A nanobody against a DUF4286 family protein

The starting design is a 113-residue nanobody, modelled against a helical patch and neighbouring loops of a DUF4286 family protein from Yinghuangia sp. ASG 101. Every structure and outcome here is a computed view of the interface, not a laboratory measurement.

Target sequence: MAKGIFLVENSPCSPEREAEFNQWYDEVHLPEMCAVEGVVSARRFAGAAGEMTYVTVYELEADDLDGVRAAISAAAVNGDIHMSDSIRKDPPSRFRILRTIGEYAPDQA

Starting nanobody: QVQLVESGGGLVQPGRSLRLSCAASGYDGEIRYMAWYRQAPGKQRELVASILSTGYTYYADSVKGRFTISRDNGKNTVYLQMNSLKPEDTAVYYCNVNFTPYWGQGTQVTVSS

Here is the predicted structure of the unmutated complex.
């Protein structure tokens, strides 16, 4: 079982649509993405106030992380995972698949 | 592994109704997304309707207002109520769960005079 993340960086297309963008992300997009096998959970991050850049981190667990990426890509290309028109298109969303190569928990017995 | 069994198709006249059902079995984990797709001869498989475990539903424009997707929360079963059927709805209908690459044999819907 390999672990990693799918990291997505994007923004609303305008300040006026920021609330719509966030509501769609939380209510529709995250649940849709987490329905893909191997996508375990998701966490969203906002930048500083007035900075409309958001990062979403999906935790991945699968025997084949490339398989999870392929499933996400296929669903997005086919339109099966719904994308909001409140997402800024220029520049487009940036994304990466990254493998976990280490971790540390400071709370040791 | 995952098995999907579609049923409820048939030959009907335009304007009539059909109700499709799909039973999913063998999926290890929570089914958070269920959907109906259709494929007409010579065309690509297309999404018709979907339902998330949160209750959110989606419909393709061509079926909006005529078709209703629903699921049985206690059974991994998804339904498609198809009203006011048109010849353009003629296709093999397939269900899918959680965007997996698993497909059943489908159920034929034919709308013809």
């Amino acid at each position: 079982m390999a672990k990693g993340i799918f990291l997505v960086e994007n923004s609303p297309c305008s300040p006026e649509r920021e609330a719509e963008f966030n509501q769609w992300y939380d209510e529709v997009h995250l649940p849709e993405m987490c329905a893909v096998e191997g996508v375990v959970s998701a966490r969203r991050f906002a930048g500083a106030a007035g900075e409309m850049t958001y990062v979403t981190v999906y935790e991945l667990e699968a025997d084949d992380l490339d398989g999870v990426r392929a499933a996400i890509s296929a669903a997005a290309v086919n339109g099966d995972i719904h994308m909001s028109d409140s997402i800024r298109k220029d520049p487009p969303s940036r994304f990466r698949i990254l493998r976990t190569i280490g971790e540390y928990a400071p709370d040791q017995a | 592994q995952v098995q999907l069994v579609e049923s409820g198709g048939g030959l009907v006249q335009p304007g009539r109704s059909l109700r499709l059902s799909c039973a999913a079995s063998g999926y290890d984990g929570e089914i958070r997304y269920m959907a109906w797709y259709r494929q007409a001869p010579g065309k690509q498989r297309e999404l018709v309707a979907s339902i998330l475990s949160t209750g959110y539903t989606y419909y393709a424009d061509s079926v909006k207002g005529r078709f209703t997707i629903s699921r049985d929360n206690g059974k991994n079963t998804v339904y498609l109520q198809m009203n006011s059927l048109k010849p353009e709805d003629t296709a093999v209908y397939y269900c899918n769960v959680n965007f997996t690459p698993y497909w059943g044999q489908g159920t034929q819907v034919t709308v013809s005079s």

Numbering runs sequentially along each chain, without an antibody scheme. In the binder's first binding loop, CDR1, Arg32 hydrogen-bonds to the backbone of target Cys34 and rests on Ala35. In CDR2, Leu52, Thr54, Tyr56 and Tyr58 meet target Glu32, Pro31, Val28 and His82, respectively. In CDR3, Asn98 touches target Ala35, while Phe99 lies among target Glu32, Ala35, Val36, Ala75, Asp80 and Ile81. Framework Tyr37 hydrogen-bonds to target Asp80.

Each trial makes replacements in the best binder so far, called the reference.

Problem 1. Is the variant with R32G and Y58R predicted to bind less well than the starting design?

Solution. Yes, far less well, and it has no reliable placement. Glycine removes the side chain that reaches target Cys34 and Ala35, while arginine puts a flexible, charged group where a ring meets target His82. Either could be responsible.

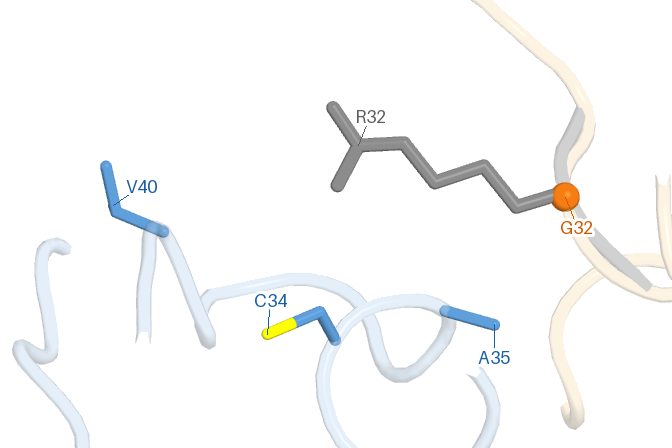
R32G is overlaid on the reference pose near target Cys34, Ala35 and Val40, with the old residue gray, the new one orange and the target's residues blue. Dashes in these pictures mark polar contacts in a single prediction; the text counts only contacts that most of the models share.

Problem 2. Would you expect Y27L to loosen the binder's hold?

Solution. Yes, the predicted hold loosens. Tyr27 in CDR1 only grazes target Glu37, yet with leucine the binding arrangement becomes uncertain. So faint a contact does not explain the loss.

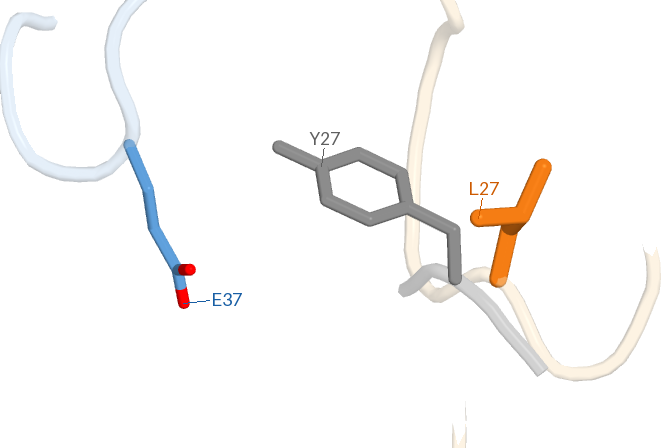
Y27L is shown beside target Glu37.

Problem 3. How does predicted affinity change with Y33F and Y56I?

Solution. It falls sharply, and no convincing complex emerges. Tyr33 in CDR1, which skims target Ala35 and Asp80, loses its hydroxyl. Binder Tyr56 trades the ring lying on target Val28 for a shorter, branched chain. This trial cannot separate the two effects.

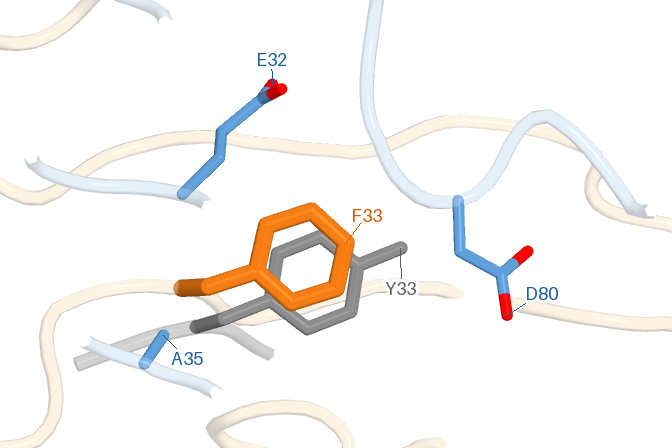
Y33F is shown with target Glu32, Ala35 and Asp80.

Problem 4. Compare the F99Y variant with the reference: which is predicted to bind more tightly?

Solution. The reference, by a wide margin. Binder Phe99 sits between the target's helix and loops, against nonpolar residues including Val36 and Ile81. The variant cannot be placed reliably, perhaps because the added hydroxyl lacks room or a hydrogen-bond partner.

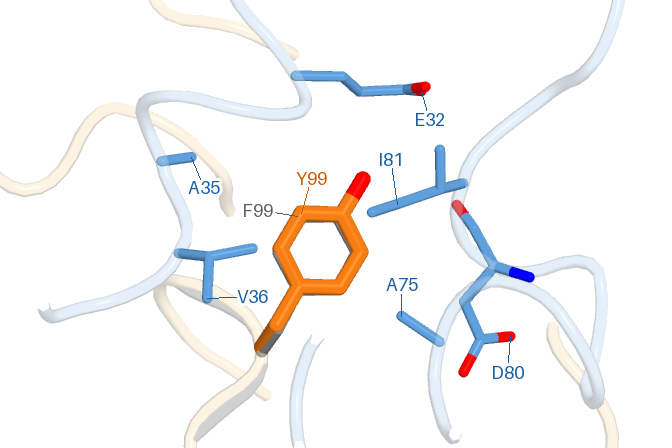
F99Y is overlaid on the reference pose near target Ala35, Val36, Asp80 and Ile81.

Problem 5. Is the R32K variant predicted to bind less well than the reference?

Solution. No, it is predicted to bind better, and it becomes the reference. Lysine keeps the positive charge and the contact with target Ala35, though this model lacks the hydrogen bond to target Cys34. Binder Leu52 also gains a contact with target Pro31, so the slimmer side chain may let the interface settle differently.

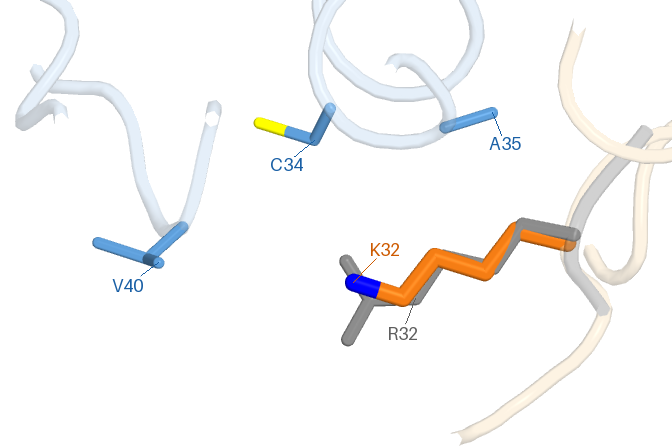
R32K is shown with target Cys34, Ala35 and Val40.

Problem 6. Would you expect F99L to loosen the hold?

Solution. Yes, the modelled hold loosens greatly. In this reference, Phe99 presses against target Ala35, Val36, Asp80 and Ile81, whereas the leucine variant finds no dependable position. Leucine is also nonpolar, but with these binder neighbours it may fill the space too poorly.

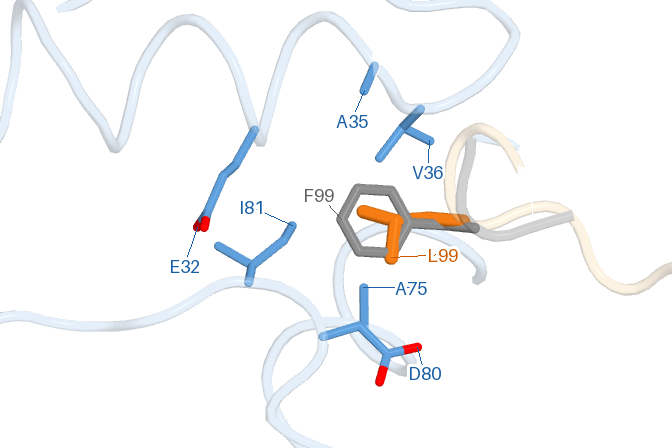
F99L is shown among target Ala35, Val36, Asp80 and Ile81.

Problem 7. What happens to predicted affinity with Y33F alone?

Solution. It falls. Both rings brush target Glu32, Ala35 and Asp80, so the contacts offer no clear cause. Possibly the two acidic neighbours prefer a side chain with a polar tip.

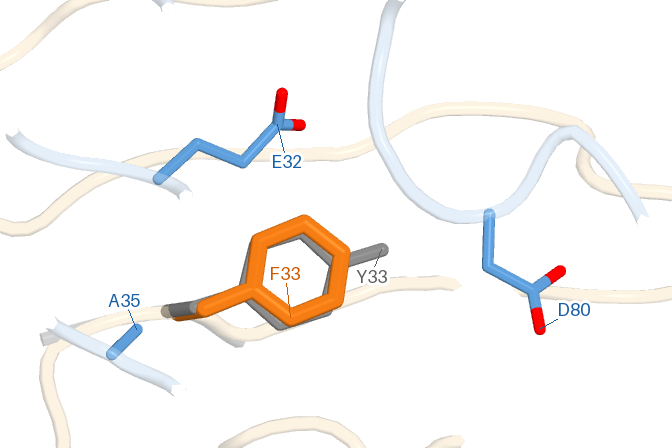
Y33F appears beside target Glu32, Ala35 and Asp80.

Problem 8. Which is predicted to bind more tightly, the reference or the variant with Y56M and F99G?

Solution. The reference, by far. Flexible methionine replaces the ring on target Val28, and glycine removes the whole side chain facing target Val36 and Ile81. The resulting pose is uncertain. An empty space at the interface is a plausible cause, although neither replacement is tested alone.

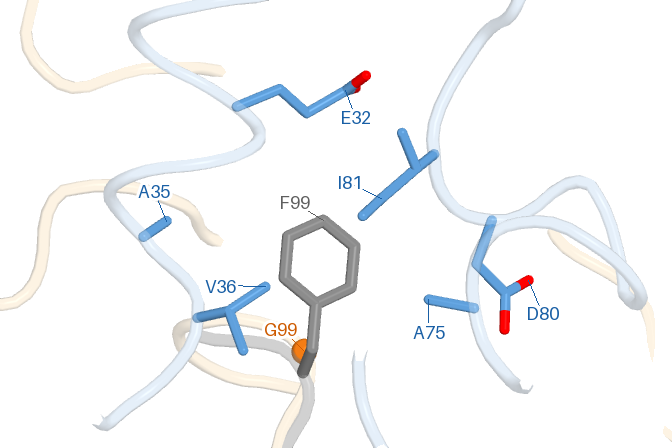
F99G is overlaid on the reference pose near target Ala35, Val36, Asp80 and Ile81.

Problem 9. Does the N98W variant bind less well in the prediction?

Solution. Yes, much less well. The binder's small Asn98 fits against Ala35 on the target helix. Tryptophan's double ring probably crowds that spot, and the variant has no trustworthy placement.

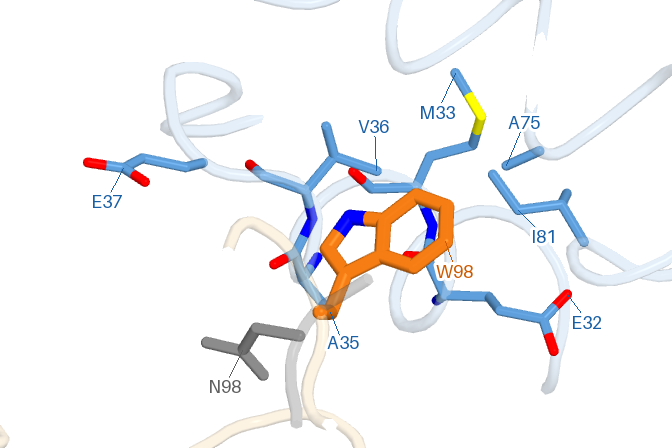
N98W is overlaid on the reference pose near target Ala35, Val36 and Glu37.

Problem 10. Would you expect F99T to weaken the binder's grip?

Solution. Yes, the predicted grip weakens greatly, with no settled arrangement. Threonine is short and partly polar, so it probably cannot cover target Ala35, Val36 and Ile81 as phenylalanine does.

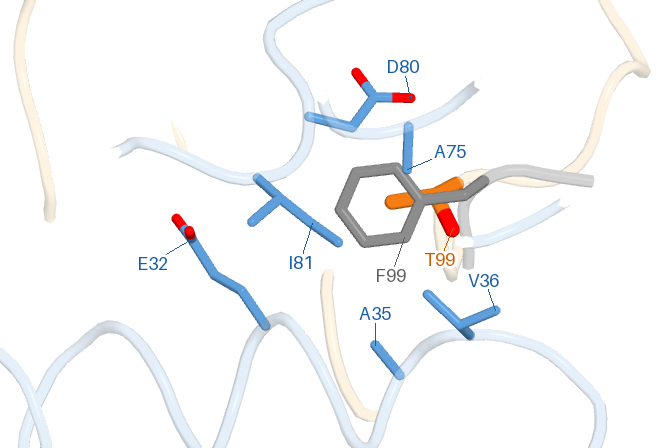
F99T is shown among target Ala35, Val36, Asp80 and Ile81.

Problem 11. How does predicted affinity respond to Y33L with N98Y?

Solution. It drops steeply, and the complex is poorly defined. Leucine removes a polar tip near target Glu32 and Asp80, while tyrosine adds bulk against target Ala35. Crowding would agree with the N98W result, but both replacements may contribute.

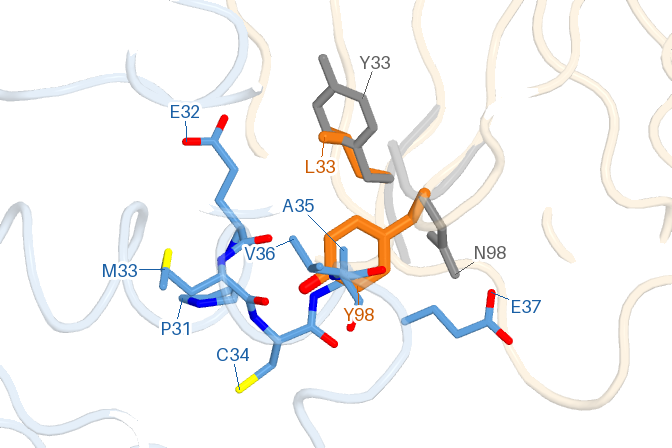
N98Y and Y33L are overlaid on the reference pose near target Glu32, Ala35 and Val36.

Problem 12. Compare the T54R variant with the reference: which has the tighter predicted binding?

Solution. The reference, by a large margin. Compact Thr54 in CDR2 rests on target Pro31, and the arginine variant cannot be positioned with confidence. Although target Glu27 offers an opposite charge nearby, arginine may be too long to fit so close to the helix.

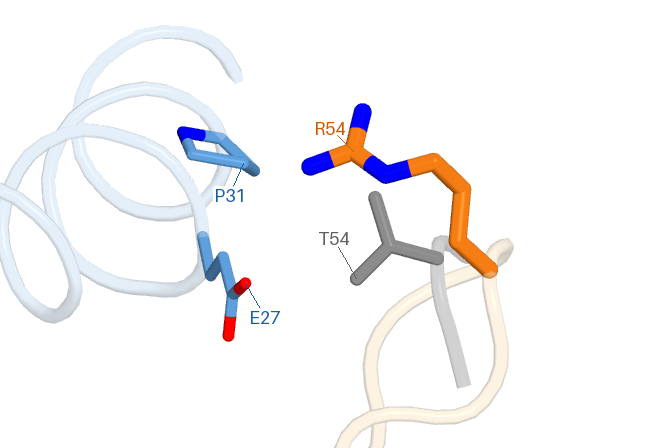
T54R is overlaid on the reference pose beside target Glu27 and Pro31.

Problem 13. Is the Y33R variant predicted to bind less well than the reference?

Solution. No, it is predicted to bind far better, and Y33R joins R32K in the reference. Like tyrosine, arginine only skims target Glu32, Ala35 and Asp80, so direct contacts do not explain the gain. Its positive charge may attract the two acidic residues, an effect that needs no close packing.

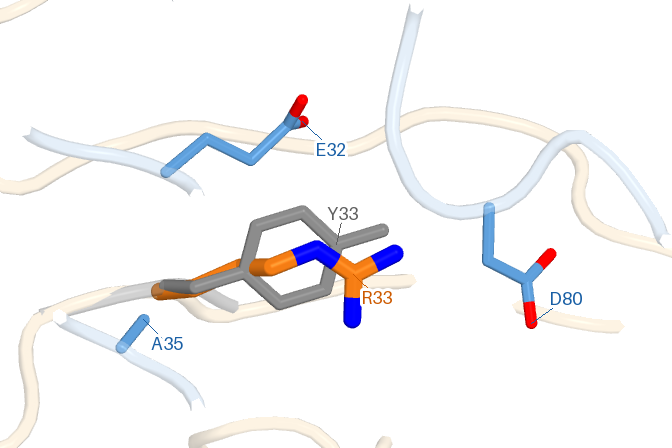
Y33R is shown with target Glu32, Ala35 and Asp80.

Problem 14. Would you expect L52T to loosen the hold?

Solution. Yes, the computed hold is much looser. Leu52 in CDR2 spans target Pro31 and Glu32, while threonine reaches only Pro31. Leucine's longer nonpolar chain seems to cover the helix better, since even glutamate offers a hydrocarbon stem to lie against.

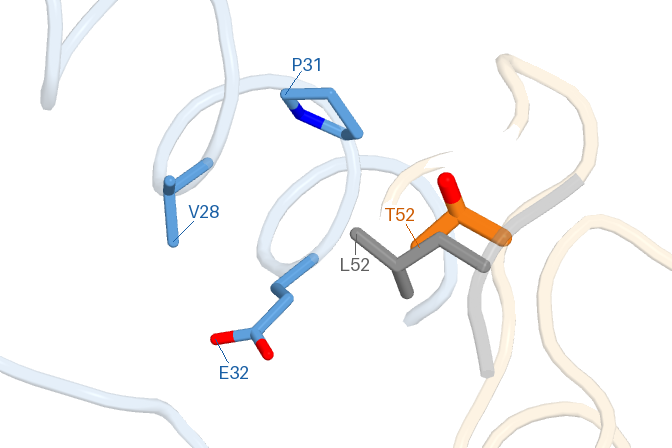
L52T is shown with target Val28, Pro31 and Glu32.

Problem 15. What change in predicted affinity follows from N98D with F99L?

Solution. It rises, and both replacements enter the reference. Asp98 keeps the contact with target Ala35. Leu99 retains target Ala35, Asp80 and Ile81 but gives up Glu32, Val36 and Ala75. Elsewhere in the binder, Arg33 gains a salt bridge to target Asp80, Leu52 reaches target Val28, and Thr54 hydrogen-bonds to the backbone of target Glu27. Lys32 loses a hydrogen bond to the target's Cys34 backbone that the preceding reference shows.

These shifts suggest that the binder reseats itself. F99L alone does badly in trial 6, but it now has both Arg33 and Asp98 for company. Its effect apparently depends on those neighbours, and neither new replacement can take sole credit.

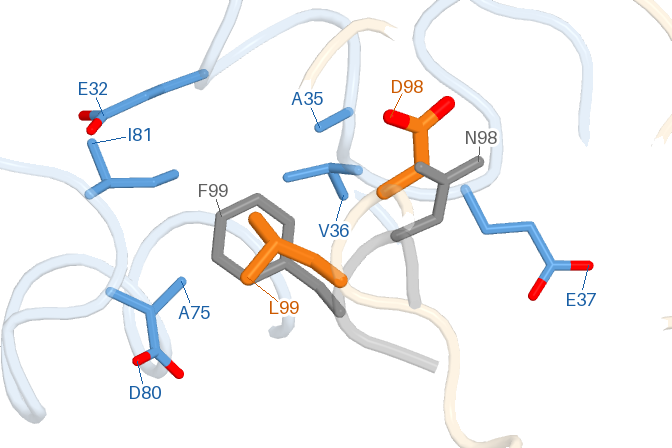
F99L and N98D are shown with target Ala35, Val36, Asp80 and Ile81.

Problem 16. Which is predicted to bind more tightly, the variant with K32T and R33S or the reference?

Solution. The reference, by a long way. Its Lys32 lies against target Cys34 and Ala35, and its Arg33 pairs with target Asp80. Two short, neutral residues leave the pose unresolved, probably through lost reach and charge, though their separate costs are unknown.

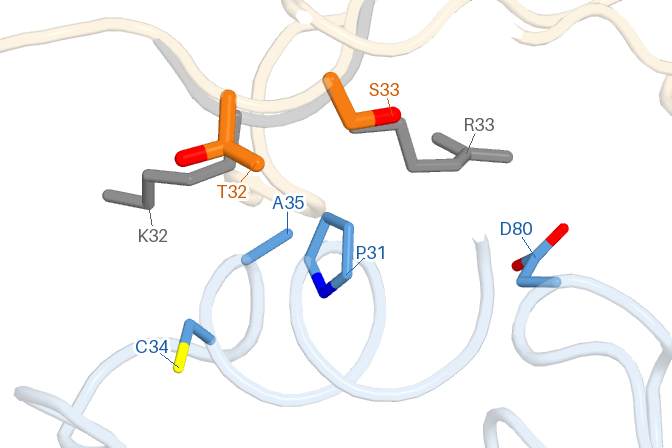
K32T and R33S are overlaid on the reference pose near target Cys34, Ala35 and Asp80.

Problem 17. Does the L99H variant bind less well in the prediction?

Solution. Yes, far less well, with no credible placement. Binder Leu99 nestles against target Ala35, Asp80 and Ile81. Histidine's polar ring may be costly to bury there, echoing the results for tyrosine and threonine.

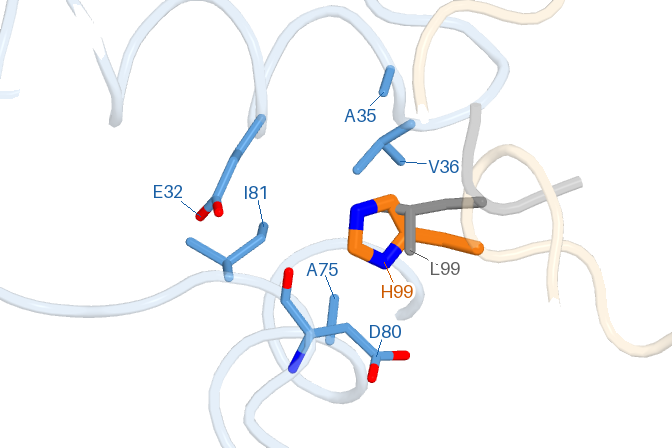
L99H is shown among target Ala35, Val36, Asp80 and Ile81.

Problem 18. Would you expect Y58L to loosen the hold?

Solution. No, the predicted hold is about the same, and the reference keeps Tyr58. Leucine preserves the contact with target His82 and adds one with target Val28, while binder Tyr56 reaches target Glu27. The ring seems dispensable here, and extra contacts need not bring a gain.

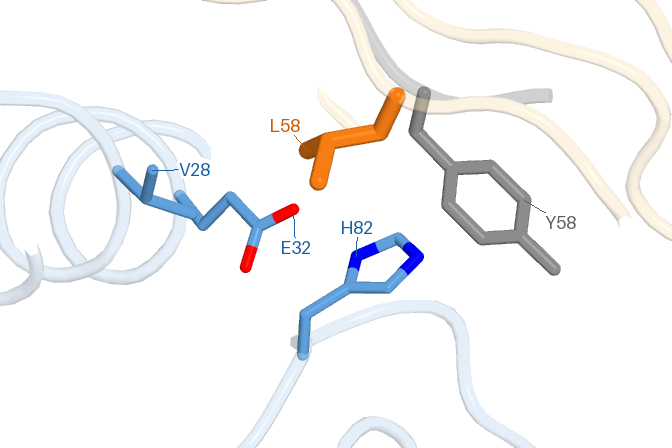
Y58L is shown with target Val28, Glu32 and His82.

The best design overall comes from trial 15 and carries R32K, Y33R, N98D and F99L. Its interface is modelled with confidence, and it is predicted to bind far better than the starting design.

Final nanobody: QVQLVESGGGLVQPGRSLRLSCAASGYDGEIKRMAWYRQAPGKQRELVASILSTGYTYYADSVKGRFTISRDNGKNTVYLQMNSLKPEDTAVYYCNVDLTPYWGQGTQVTVSS

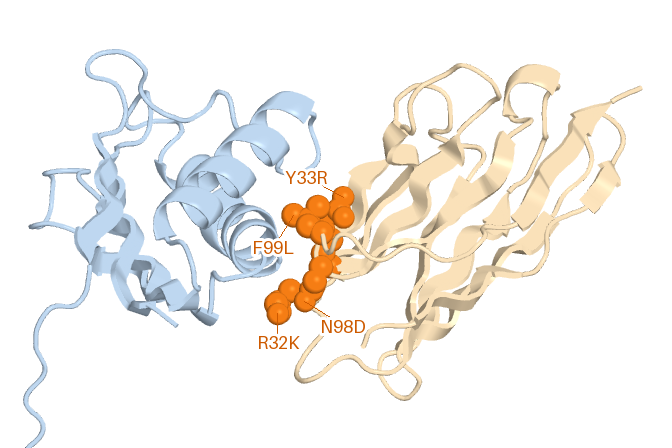
The final complex has the target in pale blue and the binder in pale orange, with side chains that differ from the start as orange spheres.

Against this target, the predictions favor long, positive side chains in CDR1: lysine at binder position 32 beside target Cys34 and Ala35, and especially arginine at 33 facing target Asp80. Framework Tyr37 also bonds to that aspartate, though no trial tests it. Along the target helix, they favor nonpolar leucine at binder position 52 and compact threonine at 54. Binder Tyr56 covers target Val28 but is never replaced alone, and position 58 accepts tyrosine or leucine.

In CDR3, they favor a small residue at 98 and a sizeable nonpolar one at 99: asparagine with phenylalanine or, better when Arg33 is present, aspartate with leucine. They argue against bulky rings at 98, polar or tiny residues at 99, threonine at 52, arginine at 54, and stripping the positive charges from 32 and 33 together.